# Design review: a nanobody against a Streptomyces polyketide cyclase

The target is a polyketide cyclase / dehydrase and lipid transport protein from an unclassified Streptomyces, or possibly one domain of it.

Target sequence: MQLTMSRLSVPSRTPLPEGLDAELREAGVFWDAVRVPGDSGERVLAVLDDDCGAVIRDACNRTVYFMVRPGAADAWRFPVEARVRVLGTGCYVVVPPPHCDRWAAVFWARPVVNGRVLTRSRRLHAVIQNVVAGASAR

Starting nanobody, numbered sequentially along the chain: QVQLVESGGGLVQPGGSLRLSCVDSRSISGDSQANWYRQAPGKERELVAALLSADLAVYADSVKGRFTISRDNAKNTVYLQMRDLKPEDTAVYYCNLVPYGNRPSDPWGQGTQVTVSS

Modelled complex:
């Protein structure tokens, strides 16, 4: 999938896109992203249930992105095989528009509800660690 | 100490093609984000292309349809294929990789010069 990065030449002024199109947004400004791939990502979603902020799904790569306060995940460490990625300053994420039913490849697994974009970092950290530790123990 | 090396630049005529390479021995997996930037004299460094995941590439409007970012995991190399080059593409090109669980590599490499002149 190829997307236009037209919004990259203008600094982001809002945490999320307000128009009809997906946008490429730099992490480290309003949020950092935590990318959790495969079955682990879906399991983290299931464990969090509705105790999370907005969550982006990239269906093509079977991965999910959680958003946390910038810097909150800098010290997190996971086994390399878990392929969890923390995306901060200098990293980019494709963010769908608020009502993204046109973007089957990238869309909201959890929409913004009551203005909540961020997932609480301590909660997210603990859930990911338990999910990836459980997968490794098998 | 620099583990990131850009190459493949040169002098080309308008309409020409070049393929830039970026090698970083520290790359751990093929799902790491890879970015290409460029910096023309007197201008700020700008993002040109990013490979956000194995199947997700994004491009600046000025290069879409002309540039392609790709990765060869067997060679631990990221490429920027540039076609239909224009004088405004003249710049030093830099790559970086987002290491596992961290920010893009620091420091920057020396870059590779691309000059498009008639």
């Amino acid at each position: 999938m190829q997307l236009t990065m037209s919004r990259l030449s203008v600094p982001s002024r809002t945490p999320l896109p307000e128009g009809l199109d997906a946008e490429l947004r730099e992490a480290g400004v309003f949020w950092d992203a935590v990318r959790v791939p495969g079955d682990s990502g879906e399991r983290v979603l299931a464990v969090l249930d509705d105790d999370c902020g907005a969550v982006i799904r990239d269906a093509c790569n079977r991965t999910v992105y959680f958003m946390v306060r910038p810097g909150a995940a800098d010290a997190w460490r996971f086994p390399v095989e878990a392929r969890v990625r923390v995306l901060g300053t200098g990293c980019y994420v494709v963010v769908p528009p608020p009502h993204c039913d046109r973007w089957a490849a990238v869309f909201w697994a959890r929409p913004v509800v009551n203005g909540r974009v961020l997932t609480r970092s301590r909660r997210l950290h603990a859930v990911i660690q338990n999910v990836v530790a459980g997968a490794s123990a098998r | 100490q620099v583990q990131l090396v850009e190459s493949g630049g040169g002098l080309v005529q308008p309409g020409g093609s070049l393929r830039l390479s970026c090698v970083d021995s520290r790359s751990i997996s093929g799902d790491s984000q890879a970015n290409w930037y460029r910096q023309a004299p007197g201008k700020e460094r700008e993002l040109v292309a990013a490979l956000l995941s194995a199947d997700l590439a994004v491009y600046a409007d000025s290069v879409k349809g002309r540039f392609t970012i790709s990765r060869d995991n067997a060679k631990n190399t990221v490429y920027l294929q540039m076609r239909d080059l224009k004088p405004e593409d003249t710049a030093v090109y830099y790559c970086n990789l987002v290491p596992y669980g961290n920010r893009p590599s620091d420091p920057w490499g020396q870059g590779t010069q691309v000059t498009v002149s008639s």

All structures and outcomes here are computed predictions, and none has been confirmed by experiment.

## CDR2 and the target's N-terminus and Y92

With D55S, the binder is predicted to underperform the starting design, which remains the baseline. In CDR2, D55 makes a backbone-to-backbone hydrogen bond with target M1, whereas serine holds no lasting contact. Framework Y37 gains a hydrogen bond to the backbone of target G90, but this does not make up the difference. Since the lost bond belongs to the main chain, aspartate may act by shaping the loop.

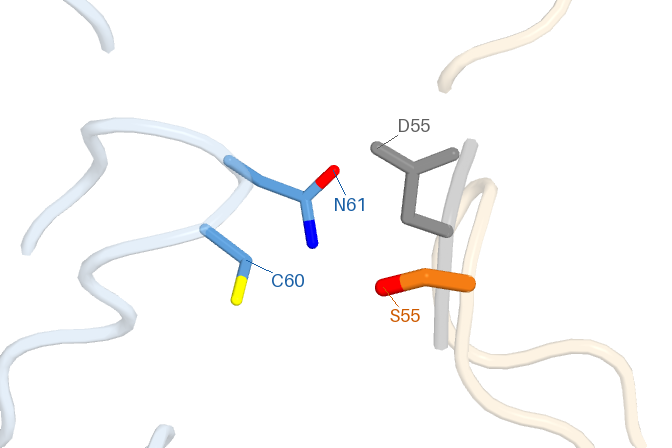
D55S is shown near target C60 and N61, with the old side chain in gray, the new one in orange and target residues in blue. These views use one predicted model apiece and draw its polar contacts as dashes; the text follows the consensus of the predictions, so the two can differ.

If L52F/D55S is introduced, the predicted result is a large impairment of binding. In the baseline, L52 of CDR2 rests against target Y92 and D55 bonds to target M1, but the variant cannot be placed reliably on the target. D55S alone costs less, so the phenylalanine appears to add damage, perhaps because its ring is too bulky for the space beside the tyrosine.

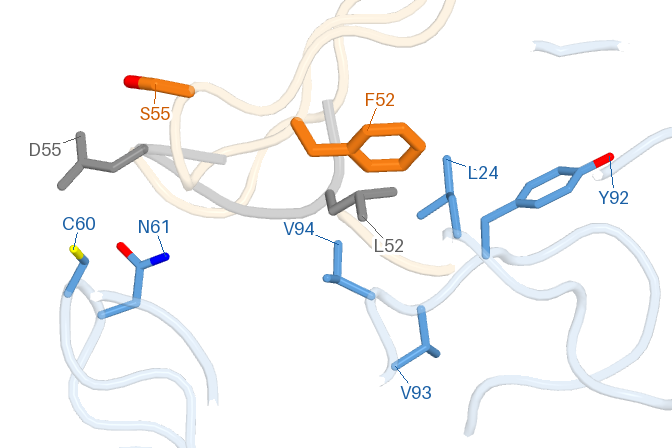
L52F/D55S is shown with target L24, N61, Y92 and V94.

Carrying A57V/Y100I, the binder is expected to attach less firmly. Valine keeps the backbone hydrogen bond from position 57 to target L3, adds one to target M1 and touches target Q2. In CDR3, isoleucine lies against target R85 as the tyrosine does. Binder N35 loses its packing against target Y92, which may outweigh the gains, though neither substitution can be singled out.

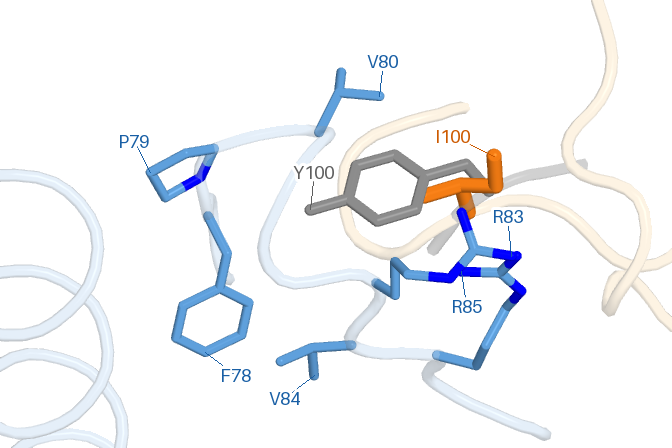
Y100I is shown with target F78, V80, R83 and R85.

In the N35R/L52Q variant, the modelled interaction is greatly weakened, and no dependable binding mode emerges. In the baseline, N35 of CDR1 hydrogen bonds to the backbone of target G90 and joins binder L52 against target Y92. A long, charged arginine and a polar glutamine plausibly suit this close-fitting patch poorly, and either could be responsible.

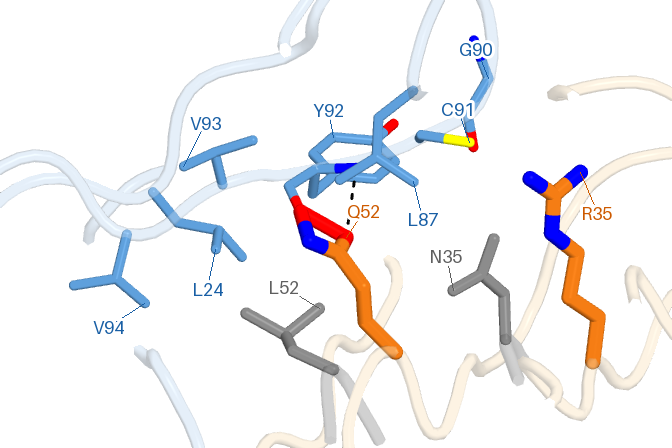
N35R/L52Q is shown with target L24, G90, C91 and Y92.

With L52T/D55Q, the binder is predicted to fall far short of the baseline. The original residues contact target Y92 and M1 respectively, while the variant's placement is too uncertain to assign contacts. Threonine is shorter and more polar than leucine and may cover the aromatic ring less well, but its effect cannot be separated from that of the glutamine.

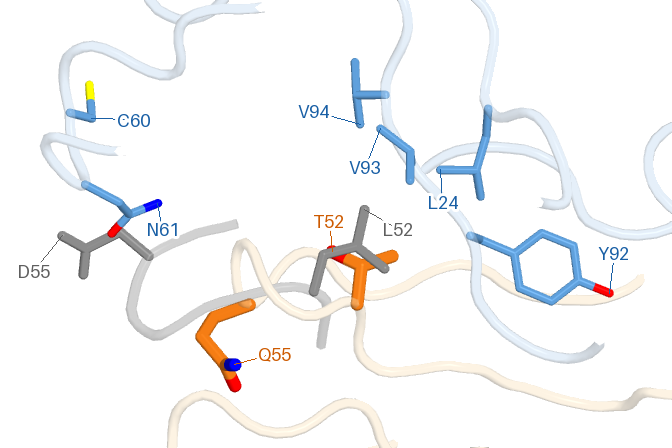
L52T/D55Q is shown with target L24, C60, N61 and Y92.

## CDR1, CDR3 and the target's charged surface

Introducing N35V/R103E is predicted to impair binding severely, leaving no credible arrangement of the complex. Valine lacks the amide with which binder N35 can bond to the backbone of target G90. In CDR3, glutamate replaces an arginine that forms a salt bridge with target D74, so attraction could turn into repulsion. Either change might account for the loss.

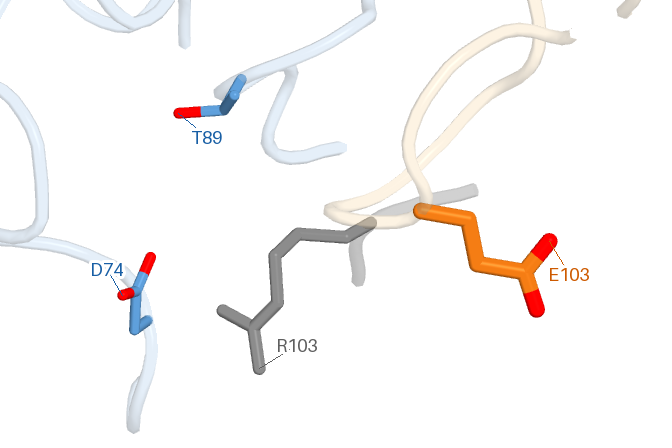
R103E is shown with target D74 and T89.

Carrying S29E/D31E in CDR1, the binder is expected to hold the target less firmly. Position 29 makes no persistent contact as either serine or glutamate. D31 forms salt bridges with target R83 and R85, while the longer E31 pairs with target R35 and R83. Extra negative charge near these arginines is apparently not enough, and its placement probably matters.

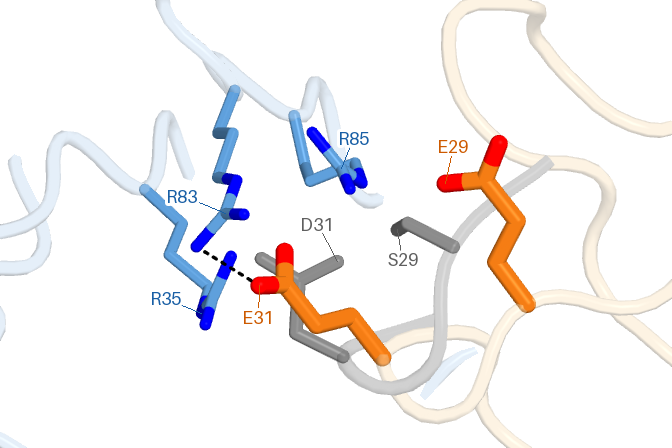
S29E/D31E is shown with target R35, R83 and R85.

In the D31Y/Y100Q variant, the predicted interaction is roughly preserved, and the substitutions are not kept. Y31 gives up the salt bridges to target R83 and R85 and only grazes the latter. Q100 still lies against target R85 and adds a hydrogen bond to the backbone of target V86. Binder N102 gains hydrogen bonds to target D32 and D74, while binder N35 loses its packing against target Y92. The new CDR3 bonds may offset the losses in CDR1.

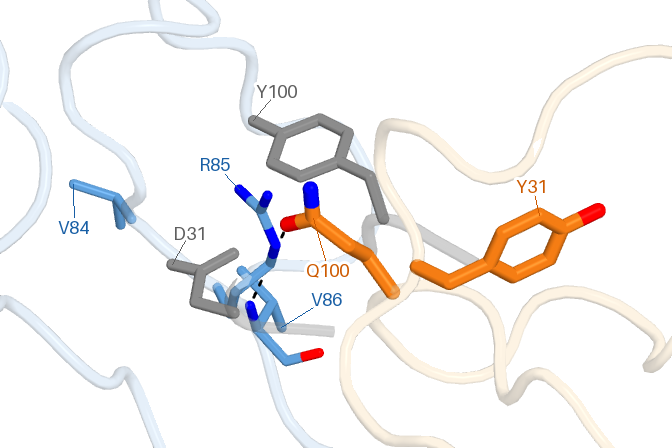
D31Y/Y100Q is shown with target V84, R85 and V86, with the old binder laid onto the new pose.

With N35S/L56I, the binder is predicted to perform far below the baseline and has no well-defined position on the target. Serine may be too short to reproduce the contacts of N35 with target G90 and Y92. In CDR2, L56 only brushes target M1, L3, D58, N61 and V94, so it has less to lose, although a beta-branched isoleucine could disturb the loop.

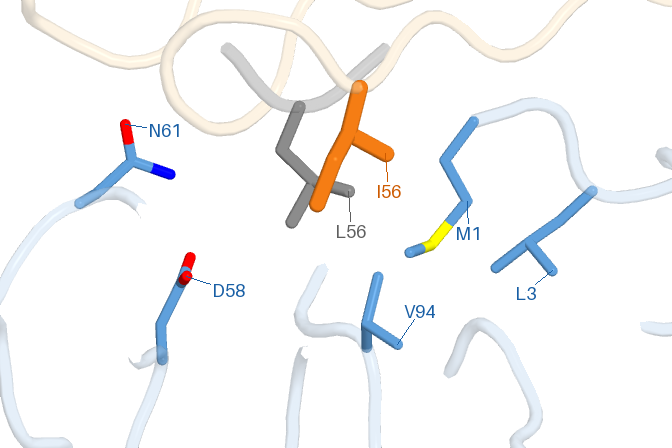
L56I is shown with target M1, L3, D58, N61 and V94.

## CDR2 and the surface around target N61

If L56R is introduced, the predicted result is improved binding, and this variant becomes the baseline. Where leucine makes only glancing contacts, arginine forms a salt bridge with target D58. Binder R103 also gains a hydrogen bond to target T89. The benefit belongs to this single substitution, probably because a long, positive side chain can engage a carboxylate that leucine cannot.

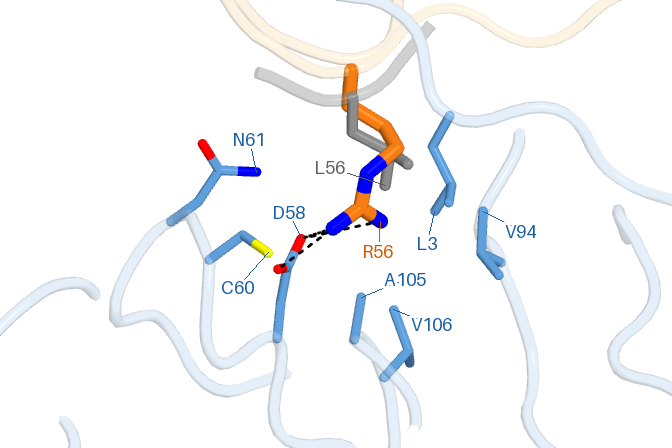
L56R is shown with target D58, C60, N61 and V106.

Carrying S53D/A54G on top of L56R, the binder is expected to attach more firmly, and both substitutions join the baseline. S53 hydrogen bonds to target N61, whereas D53 forms salt bridges with target R35 and R85, hydrogen bonds to target Y65 and fits closely against target R35 and Y65. Position 54 goes from no stable contact to a light touch on target N61 and R85. The binder also settles into a different pose, in which its D55 and A57 no longer hold the target's N-terminus. Aspartate suits this basic patch and glycine may help the loop present it, but the pair is tested only together.

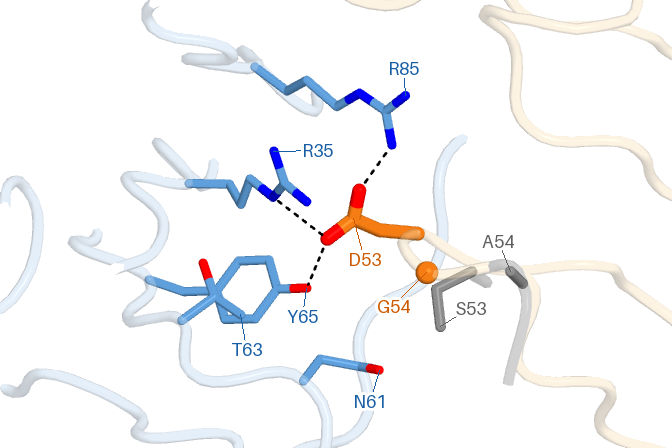
S53D/A54G is shown with target R35, N61, Y65 and R85.

In the A57T variant, the modelled interaction is much weaker than in the new baseline. Neither alanine nor threonine makes a lasting target contact, yet the pose moves. Binder N35 and L52 lose their packing against target Y92, and framework L47 loses target M5. Binder D31 gains salt bridges with target R35 and R83 and a backbone hydrogen bond to target R85, without making up the loss. The branched threonine may alter the shape of CDR2 and so disturb packing indirectly.

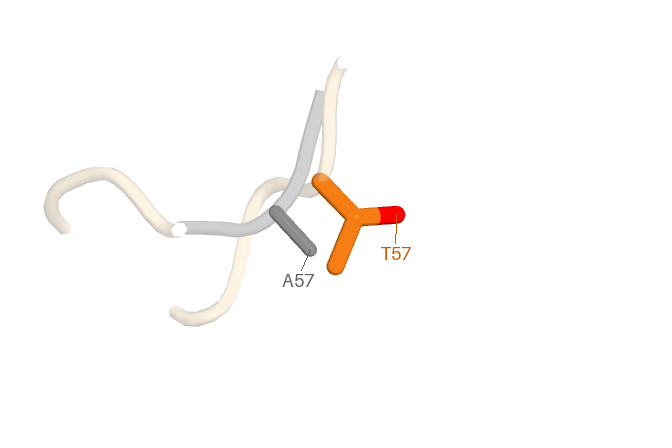
A57T is shown with no target residue close enough to be drawn.

## CDR2 and CDR3 across the target face

With V58Y/Y100F, the binder is predicted to underperform the baseline. V58 sits against target M5 and L24, and tyrosine extends that contact to target L8 and V94. Y100 lies across target R85, L87 and C91, but phenylalanine retains only R85. As the pose changes, binder G101 loses its backbone hydrogen bond with target V86, and binder P104 comes away from target T89. The broader CDR2 contact seems not to compensate for a loosened CDR3.

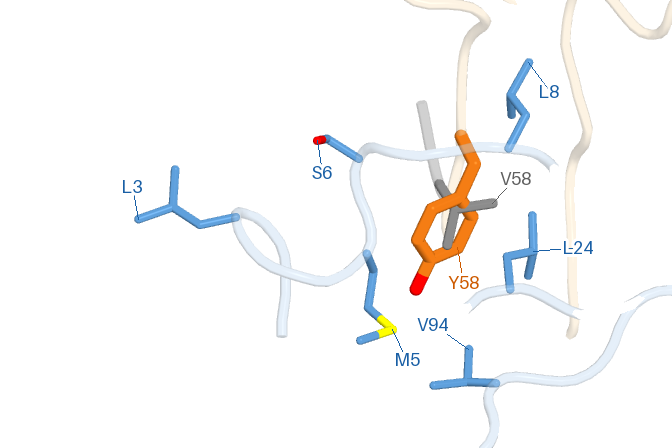
V58Y is shown with target M5, L8, L24 and V94.

Introducing D55G/Y100F is predicted to impair binding greatly. Position 55 has no regular target partner before or after, and F100 again keeps target R85 while losing target L87 and C91. The binder moves, separating its L47 from target M5 and breaking the salt bridges from its D53 to target R85 and its R103 to target D32. A more flexible CDR2 and the missing tyrosine hydroxyl could both contribute.

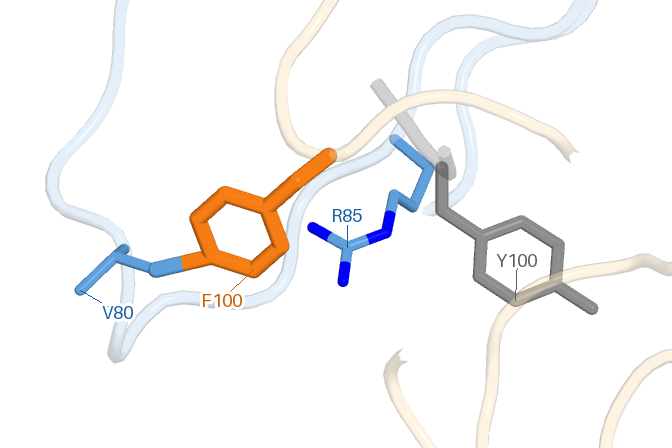
Y100F is shown with target V80 and R85, with the old binder laid onto the new pose.

Carrying A57T/V58Y, the binder is expected to attach far less firmly. Position 57 still has no stable contact, and Y58 again adds target L8 and V94 to the valine's partners. In the altered pose, binder Y37 engages target G90 and the backbone of binder G54 bonds to target N61. However, binder N35 and L52 lose their packing against target Y92, as does binder D53 against target R35. This resembles A57T alone, suggesting that the larger residue at 58 cannot rescue it.

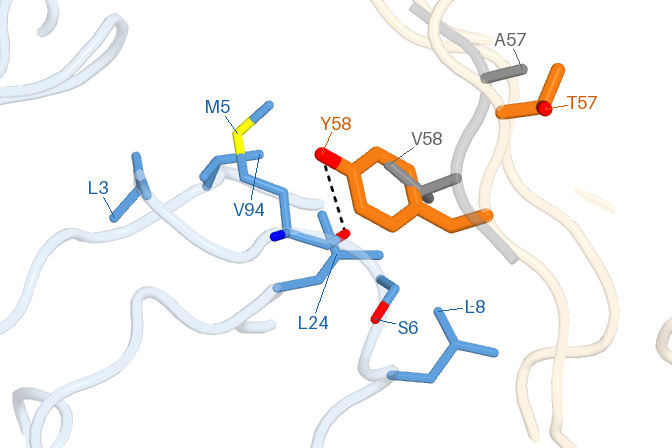
A57T/V58Y is shown with target M5, L8, L24 and V94.

In the D53G/N96Q variant, the computed interaction is sharply weakened. Glycine gives up the aspartate's network with target R35, Y65 and R85 and merely skims target R35 and N61. Position 96 in CDR3 has only marginal contact with target G90 either way. Binder Y100 loses target C91, and new contacts from binder S29, D31 and K64 to target R85, R35 and Q2 respectively do not compensate. Loss of the carboxylate is the likelier cause, though it is not isolated.

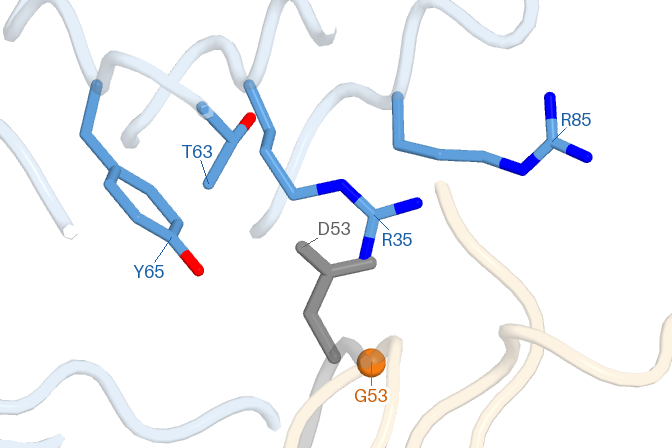
D53G is shown with target R35, T63, Y65 and R85.

With A57T/Y100F, the binder is predicted to trail the baseline by a wide margin. Position 57 remains without a steady partner, while F100 keeps target R85 and exchanges target L87 and C91 for R83. The repositioned binder gains polar contacts from its D31, S32 and Y37 to target R83, R85 and G90 respectively. It loses the packing of its Q33 against target C91 and of its N35 and L52 against target Y92. As with A57T alone, added polar bonds appear to be a poor trade for this packing.

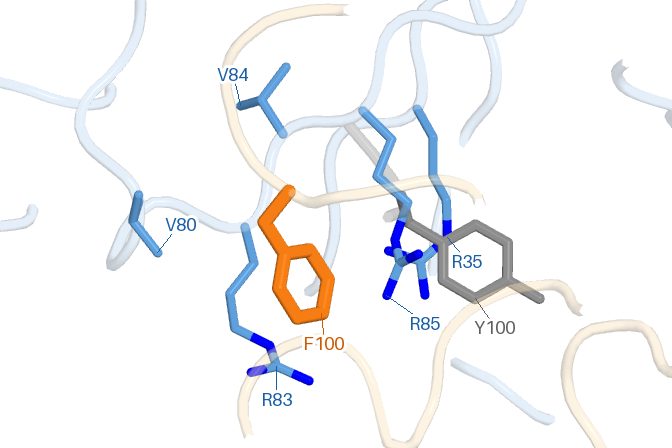
Y100F is shown with target R35, R83 and R85, with the old binder laid onto the new pose.

If L52F/R103H is introduced, the predicted result is a large impairment, with no trustworthy placement of the binder. In the baseline, L52 nestles against target L24 and Y92, while R103 forms salt bridges with target D32 and D74 and a hydrogen bond to target T89. Phenylalanine may crowd the first site, and the shorter, mostly neutral histidine is unlikely to replace arginine at the second.

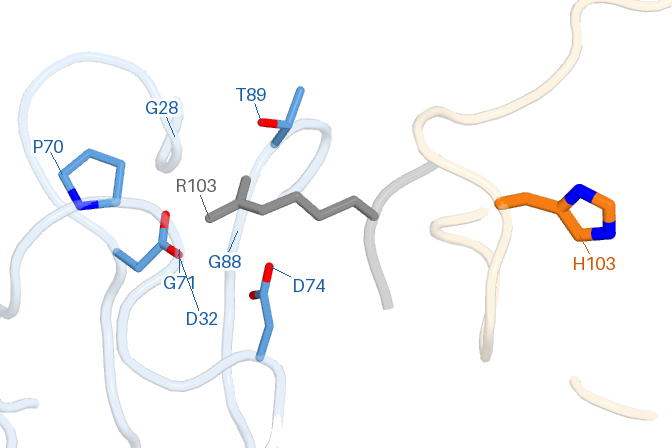
R103H is shown with target D32, D74 and T89, with the variant laid onto the earlier design's pose.

## The whole interface

The best design carries S53D/A54G/L56R. It is predicted to bind far better than the starting nanobody, with moderate confidence in the modelled interface.

Final sequence: QVQLVESGGGLVQPGGSLRLSCVDSRSISGDSQANWYRQAPGKERELVAALLDGDRAVYADSVKGRFTISRDNAKNTVYLQMRDLKPEDTAVYYCNLVPYGNRPSDPWGQGTQVTVSS

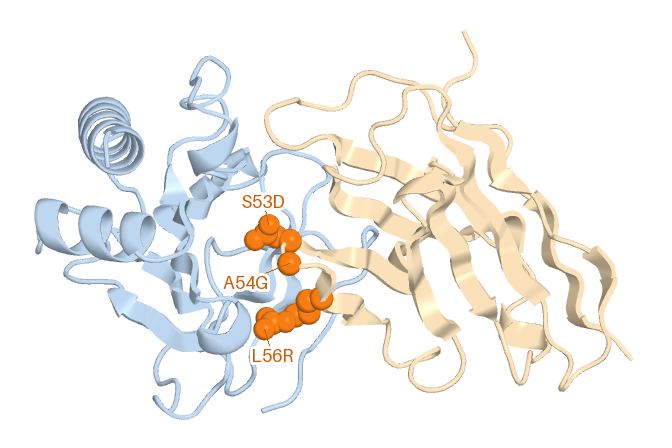
The final complex is shown with the target in pale blue, the binder in pale orange and the side chains changed by S53D/A54G/L56R as orange spheres.

The predictions favor precisely placed charges around a compact, largely hydrophobic center. On the binder, that means arginine at 56 for target D58, aspartate at 53 (accompanied by glycine at 54) for target R35, Y65 and R85, and arginine at 103 for target D32 and D74. At the center, the amides of binder Q33 and N35 bond to the backbone of target Y92 and G90, while the aliphatic binder residues L47, L52 and V58 cover target M5, L24 and Y92. Tyrosine at binder position 100 spans target R85, L87 and C91, although glutamine there is tolerated alongside D31Y in the starting design.

The predictions disfavor threonine at binder position 57 in the final pose and serine at 55 in the starting one. Every variant that replaces binder N35, L52 or R103, or introduces V58Y or Y100F, also fares worse, though that evidence comes only from paired substitutions. Overall, they favor adding complementary charges in CDR2 while leaving the packing around target Y92 intact.